Mutating a helical minibinder against a molluscan PDZ domain

The binder covers a surface of a molluscan PDZ domain-containing protein where a strand, the loop that follows it and a nearby helix come together. It is a 68-residue minibinder that meets this surface with its second and third helices. All structures and outcomes here are computed, so statements about binding are predictions and not measurements.

Target sequence: MTSVLTLEAKLERTEKSTPWGFRMQGGKDFNSPLTIQKVNPGSLAAKCGLQVGDIILKIGSTATDSLRHTEAQSNILQSGNHLDLLLQSPALTSRADLTLASNYY

Starting binder: SEFARELDRELARMRRQARSVKNPKHRQNLLTFLRDIRRLSPELSREDVEHELEYFRKGLRKFLAMEQ

Predicted structure:
């Protein structure tokens, strides 16, 4: 059975002008799961442990499986200073070499 | 602003590309994506808008390839 890690990330900022520090791809309109594509080093997203390849299952209380890409973007923009994400890291066991490199410290 | 004019020129080119997609659901998904990026662009950095436009190009290539 493939191991799947489900993570809750609770991001907080003091001003809406502070970027969360991640980018995503996918959405129902492109027939792809909504997925973290980039995490800016040193960002709030990085500090909360978001990783490239994580599937975003929920934004706040809203499931993402029926959202178009830009609907998901709107939900994140409308989150204000508190953003809750439910994440799934597919195939983490097949990425052990990448995990060891990031955890060397 | 100059960025807004650049964006409008690029979106016009991209809308023409989207209209060449034969599948009407795929075509509407692409056109709706472009409309929504234009609407959201004042709240996005230039770098983020450019990322979204690159994602549009990936989606366009995917849909056109499915028609081959």

On the target, the strand presents Arg23, Met24 and Gln25, the loop carries Asp29, Phe30 and Asn31, and the helix, just after Arg68, presents His69, Thr70, Gln73 and Leu77. Every mutation is in the binder. Each variant is compared with the parent, meaning the best design so far, and its mutations are carried forward only if it becomes the new parent.

1. N29R and R39S, both in helix 2, rank far lower than the starting design. The parent's Asn29 rests against target Asp29 and hydrogen-bonds to its backbone, while Arg39 has no consistent partner. The variant cannot be placed reliably on the target. A long arginine may be unable to reproduce the short asparagine's backbone bond, but the two mutations cannot be separated. The parent stays.

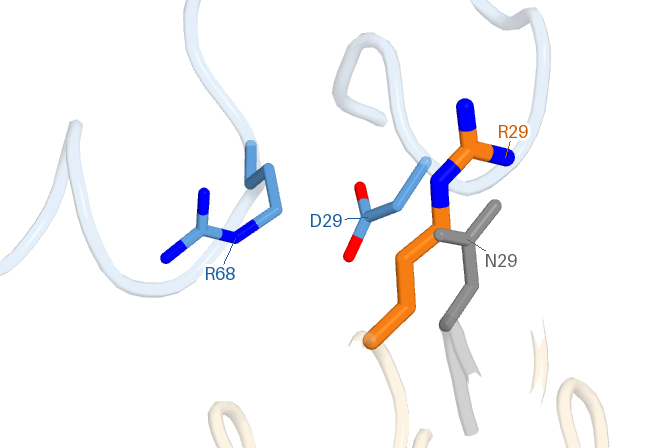
N29R near target Asp29 and Arg68, with the old side chain gray, the new one orange and target residues blue, as in all the close-ups. The close-ups each come from a single predicted structure, whose polar contacts are dashed; only those that persist from model to model count as bonds in the text.

2. F33L and R39E in helix 2 leave the ranking about where it was. Binder Phe33 spans target Phe30, His69 and Thr70, whereas the smaller leucine reaches only Phe30, and binder Ile37 also comes away from Thr70. Position 39 stays out of contact with either charge. The thinner packing carries no evident cost in this pair, but the parent is kept.

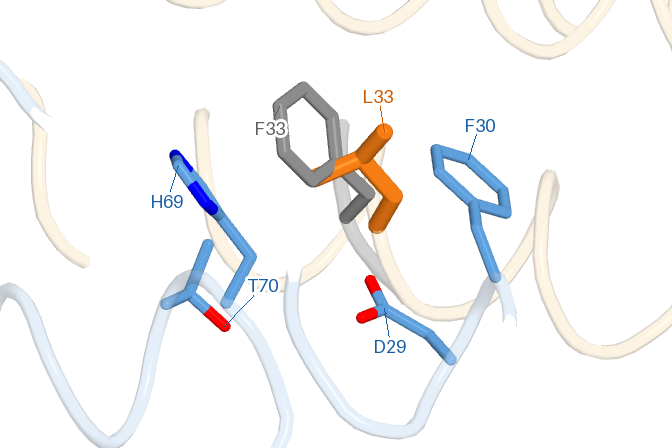
F33L with target Asp29, Phe30, His69 and Thr70.

3. With D36A and E43R, the calculation strongly disfavors the design. In helix 2 of the parent, Asp36 forms a salt bridge with target Arg68 and a hydrogen bond with Thr70, while Glu43 only grazes target Leu77. Alanine can make neither polar interaction, and Arg43 reverses a charge. No dependable binding mode emerges to show which matters, and both mutations are dropped.

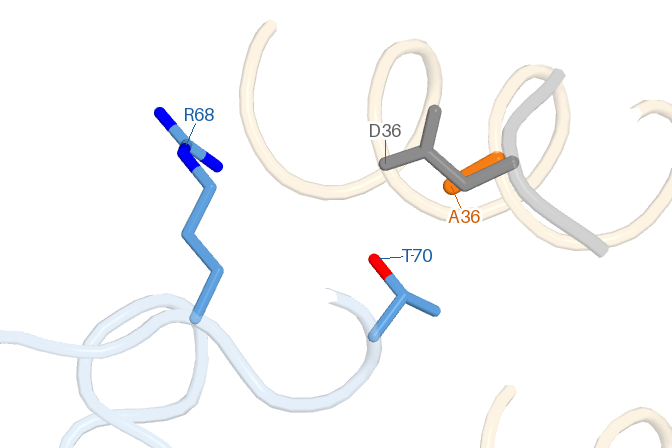
D36A beside target Arg68 and Thr70.

4. H51Y, in helix 3, ranks far higher. The histidine lies against target Arg23. Tyrosine keeps that contact and adds a hydrogen bond to the backbone of target Met24, while binder Glu52 now touches Gln73. The longer aromatic side chain probably suits this spot because it can lie along the arginine and still reach the exposed strand backbone. This variant becomes the parent.

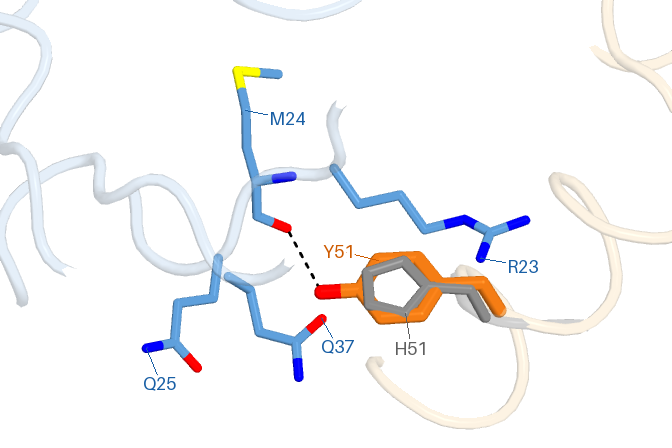
H51Y among target Arg23, Met24, Gln25 and Gln37.

5. K62R, toward the end of helix 3, is expected to give a much weaker binder. The parent's Lys62 donates a hydrogen bond to the backbone of target Phe30. Arginine preserves the charge but has a broader, flat end, and the model no longer finds a convincing placement for the binder. The contacts offer no explanation, and Lys62 stays.

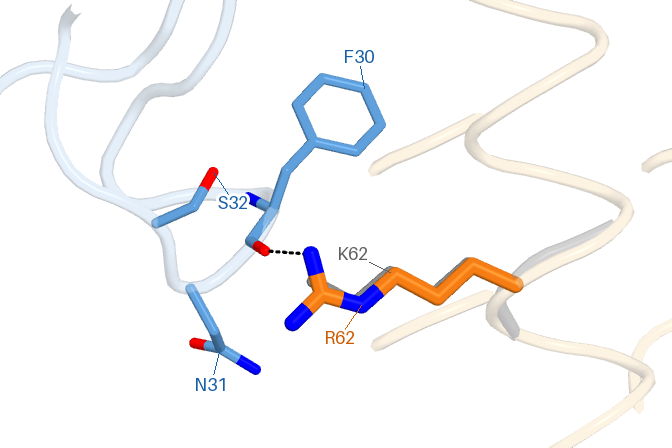
K62R next to target Phe30, Asn31 and Ser32.

6. Y55F together with K62R is strongly favored by the calculation. In helix 3, Tyr55 sits against target Gln25, Phe30 and His69 and hydrogen-bonds to the Gly26 backbone. Phenylalanine gives up that bond but fills the same site. Arg62 bonds to the Phe30 backbone as lysine did, and binder Leu30 joins the packing around target Phe30.

Only Y55F separates this design from variant 5, so removing the hydroxyl makes the difference when Arg62 is present. Perhaps the bond does not repay the cost of taking a polar group out of water. Both mutations enter the new parent.

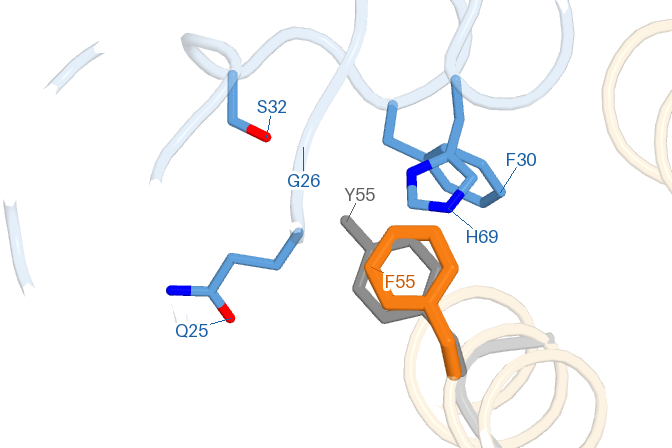
Y55F with target Gln25, Gly26, Phe30, Ser32 and His69.

7. R13K in helix 1 and T32D in helix 2 send the design far down the ranking. Position 13 has no regular contact with the target before or after. Thr32 only brushes target Arg68, and aspartate does the same, forming no salt bridge despite its opposite charge. These contacts do not account for the drop, and neither mutation is kept.

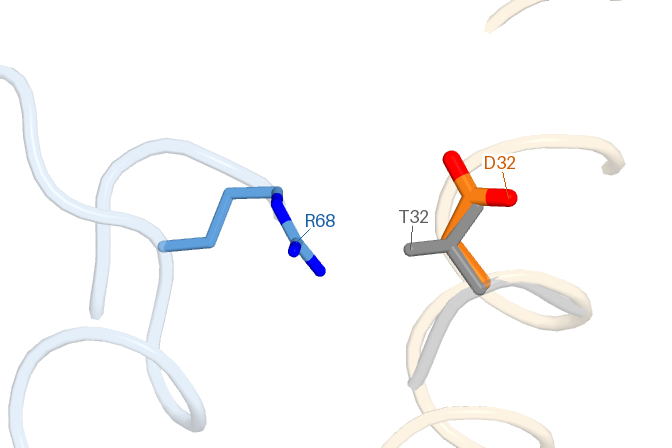
T32D near target Arg68.

8. The helix 3 pair F55H and L64R ranks much lower. His55 touches the same target residues as phenylalanine and restores the hydrogen bond to the Gly26 backbone, while position 64 stays off the interface. Elsewhere, binder Leu30 leaves target Phe30, Leu40 replaces Ile37 against target Thr70, and Arg62 gains a bond to the target's Asn31 backbone. A polar ring may be unwelcome at 55, though L64R could also be responsible. The parent is unchanged.

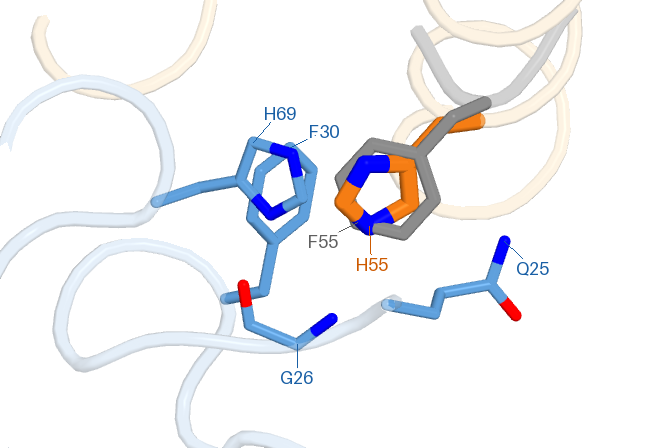
F55H with target Gln25, Gly26, Phe30 and His69.

9. Combining D36P with I37M gives a design predicted to bind far more weakly. In the parent, both helix 2 residues lie against target Thr70, and Asp36 also hydrogen-bonds to it and pairs with Arg68. The variant has no trustworthy docked structure. Proline lacks the backbone NH that a helix needs and is the likelier cause, although the methionine is not tested separately. Both are discarded.

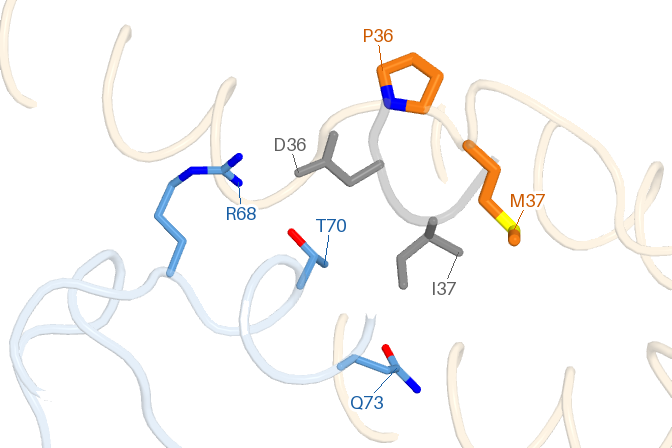
D36P and I37M laid onto the earlier design's pose, with target Arg68, Thr70 and Gln73.

10. T32D on its own ranks far lower. As in variant 7, both old and new side chains only skim target Arg68, but here binder Arg35 ends up close to that like-charged residue. This mutation alone is enough to account for variant 7. Aspartate's poor fit to helices may contribute, as may the arginine repulsion, although that is seen only here. Thr32 remains.

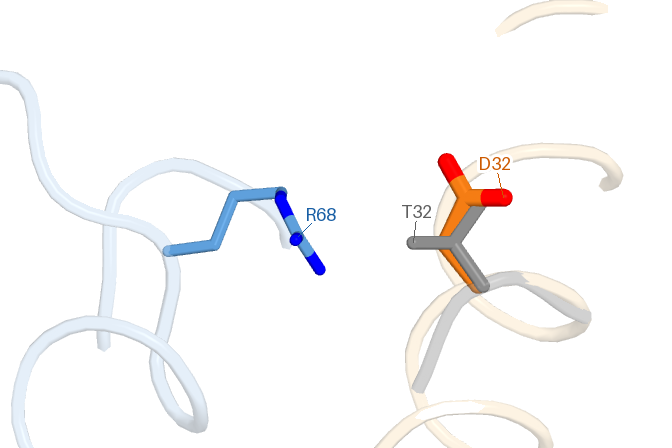
T32D and target Arg68.

11. F55V and R62K, both in helix 3, rank higher. Valine retains contact with target Gln25, Phe30 and His69 but no longer reaches Gly26, and binder Leu30 drops away from Phe30. The restored Lys62 hydrogen-bonds to the backbone of target Asn31 as well as Phe30. An aromatic ring is evidently not required at 55, though the gain cannot be assigned to either mutation alone. This is the new parent.

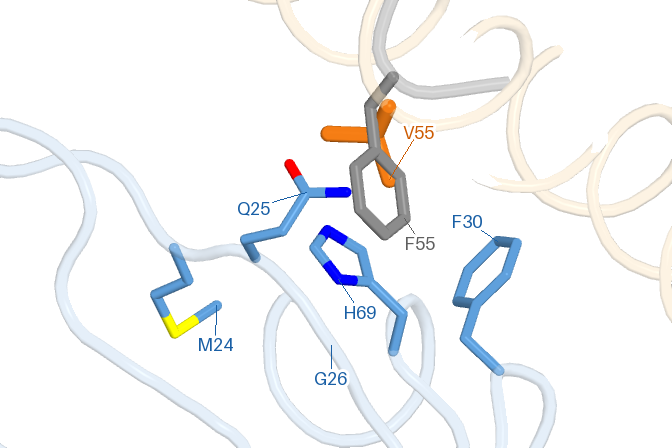
F55V with target Met24, Gln25, Gly26, Phe30 and His69.

12. N29S in helix 2 plus V55H in helix 3 is heavily disfavored. The shorter Ser29 still touches target Asp29 but loses the bond to its backbone. His55 keeps valine's contacts and bonds to the target's Gly26 backbone. Binder Glu52 gains a bond to Gln73, while Lys62 loses its bond to Asn31. Either mutation could be at fault, but once more a Gly26 bond accompanies the lower-ranked design. The parent stands.

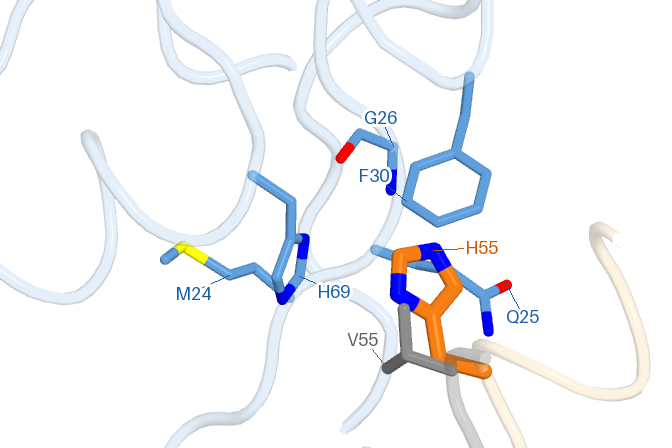
V55H with target Met24, Gln25, Gly26, Phe30 and His69.

13. D36E in helix 2 and D48E in helix 3 make little difference to the ranking. Glu36 stays against target Thr70 without aspartate's hydrogen bond, and Glu48 gives up the salt bridge to target Arg23, hardly reaching it. Binder Asn29 picks up a bond to Arg68, and Lys62 loses the one to Asn31. The aspartates' polar contacts seem dispensable, or their loss is offset. Neither mutation is adopted.

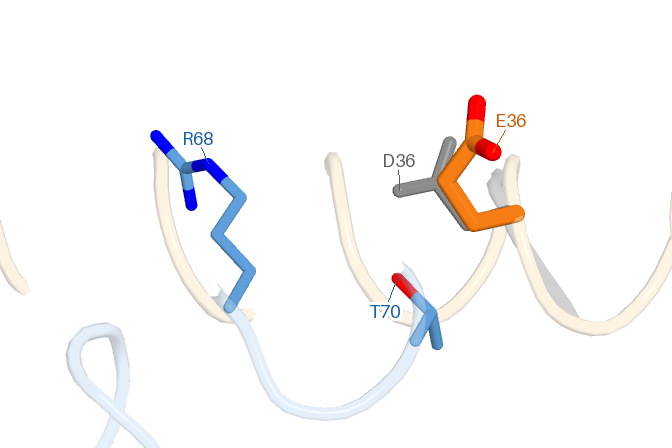
D36E beside target Arg68 and Thr70.

14. A binder carrying N29K and F63V is expected to be much weaker. In the parent, Asn29 of helix 2 bonds to the backbone of target Asp29, and Phe63 of helix 3 leans on target Phe30. The model cannot settle the variant on the target. Both mutations alter the hold on the same loop, one with a long, charged side chain and the other by removing a ring, so either could explain the result. The parent is retained.

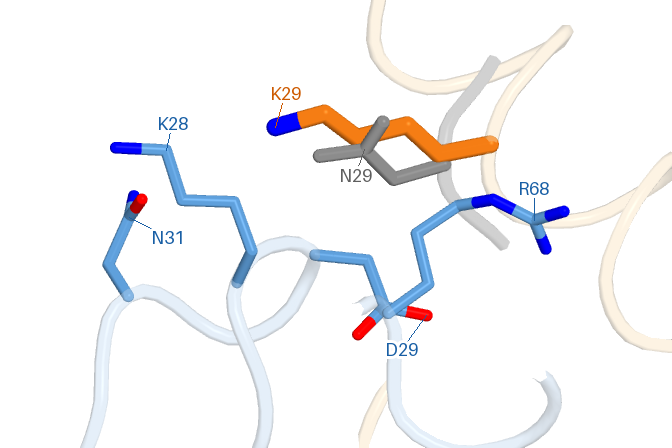
N29K near target Lys28, Asp29, Asn31 and Arg68.

15. D36A alone ranks level with the parent. In helix 2, alanine keeps the contact with target Thr70 and loses the hydrogen bond to it, so that bond appears to add little. This casts suspicion on E43R in variant 3, with a caveat: Asp36 had a salt bridge to Arg68 in that earlier parent and has none in this one. Asp36 stays.

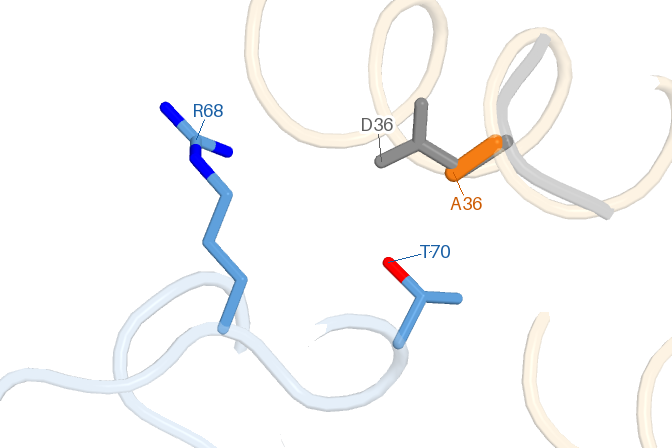
D36A with target Arg68 and Thr70.

16. L31I in helix 2 and V49I in helix 3 are neither favored nor disfavored. Neither position engages the target consistently, before or after. Modest exchanges between hydrophobic side chains away from the interface would be expected to matter little, provided the fold accommodates them. The parent carries on.

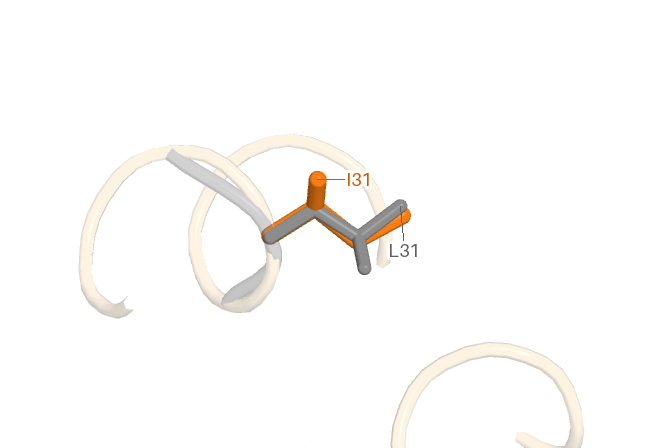
L31I, with no target residue close enough to be drawn.

17. Y51T ranks far below the parent. In helix 3, Tyr51 lies against target Arg23 and Met24 and bonds to the Met24 backbone. Threonine touches and hydrogen-bonds to Arg23 but does not reach Met24. Binder Asp48 loses its salt bridge to Arg23, and Lys58 comes against target Gln25. Since variant 13 tolerates losing that salt bridge, the missing ring and backbone bond are the likelier causes, in agreement with variant 4. Tyr51 is kept.

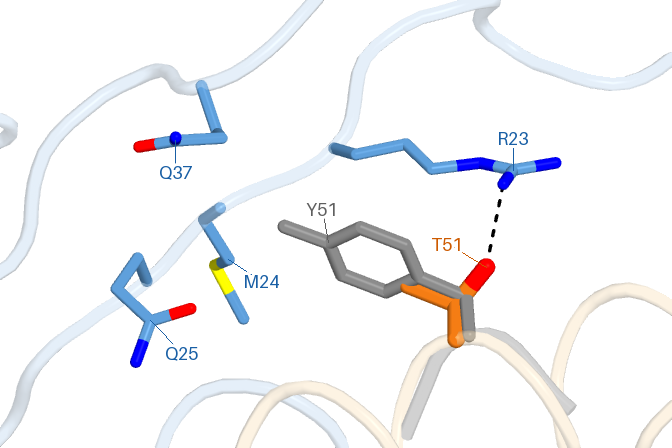
Y51T among target Arg23, Met24, Gln25 and Gln37.

18. K62M leaves predicted binding essentially unchanged. Lys62 in helix 3 bonds to the backbones of target Phe30 and Asn31, whereas methionine simply rests against Phe30. Hydrophobic contact apparently can stand in for those bonds. Binder Arg35 again approaches target Arg68, here without an evident penalty, which weakens repulsion as the explanation for variant 10. The mutation is not taken up.

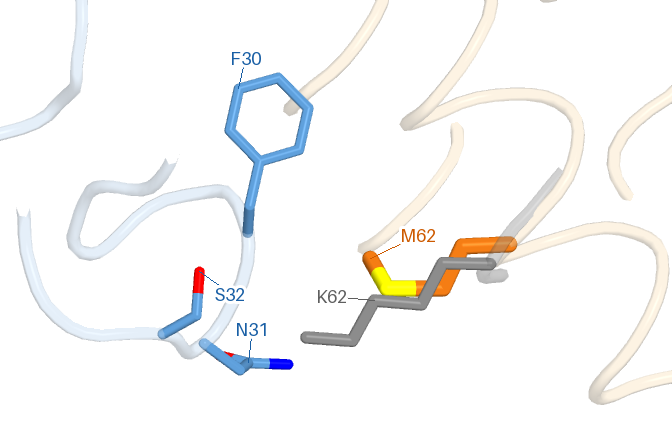
K62M next to target Phe30, Asn31 and Ser32.

19. For F63Y in helix 3, the calculation shows no clear preference. Tyrosine preserves the ring contact with target Phe30 and adds a hydrogen bond to the target's Asp29 backbone. Binder Leu40 gains contact with Gln73 and Leu77, but Val55 parts from Phe30 and Lys62 loses its bond to Asn31. The gains and losses may cancel, and the parent stays.

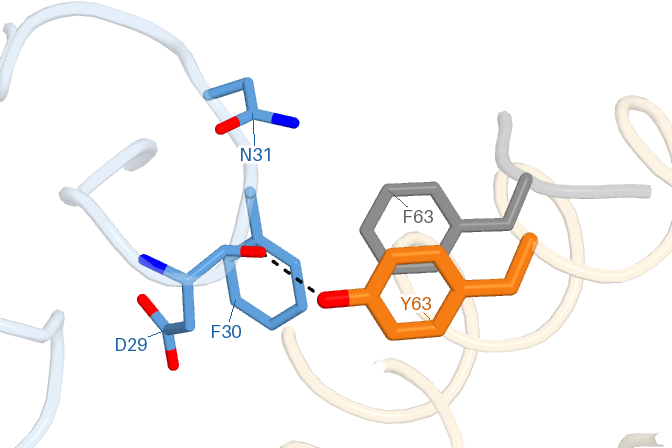
F63Y with target Asp29, Phe30 and Asn31.

The best design overall is variant 11. It differs from the start only by H51Y and Y55V, since position 62 has returned to lysine. It ranks far higher than the starting design, and its interface is predicted with confidence.

Final binder: SEFARELDRELARMRRQARSVKNPKHRQNLLTFLRDIRRLSPELSREDVEYELEVFRKGLRKFLAMEQ

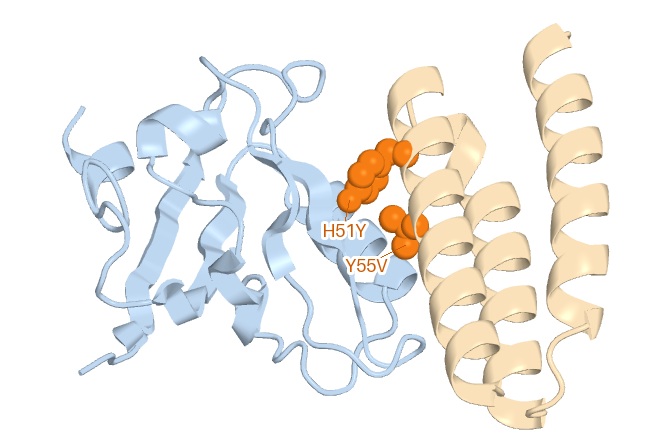
The whole final complex, with the target pale blue, the binder pale orange and the side chains that differ from the start as orange spheres.

Against this target, the predictions most clearly favor tyrosine at binder position 51, long enough to cover target Arg23 and hydrogen-bond to the Met24 backbone. Histidine and threonine both rank far lower. At position 55, facing target Gln25, Phe30 and His69, they lean toward a nonpolar side chain, valine or phenylalanine. Tyrosine and histidine bond to Gly26 there without apparent reward, although histidine is only tested alongside other mutations.

Around the target's loop, the favored design places Phe33 and Phe63 against target Phe30 and uses Asn29 and Lys62 to bond to the backbone. Leucine at 33, methionine at 62 and tyrosine at 63 appear tolerated, while arginine at 62 depends on the residue at 55. Asn29 is prudent to keep, since every variant replacing it ranks far lower, though each has a second mutation. The aspartates at 36 and 48, facing target Thr70 and Arg23, seem more forgiving.

The predictions argue against aspartate at 32, against shortening Tyr51 and, less directly, against proline within helix 2. They favor nonpolar packing around target Phe30 and a well-placed bond to the strand backbone, and give little reason to add hydrogen bonds for their own sake.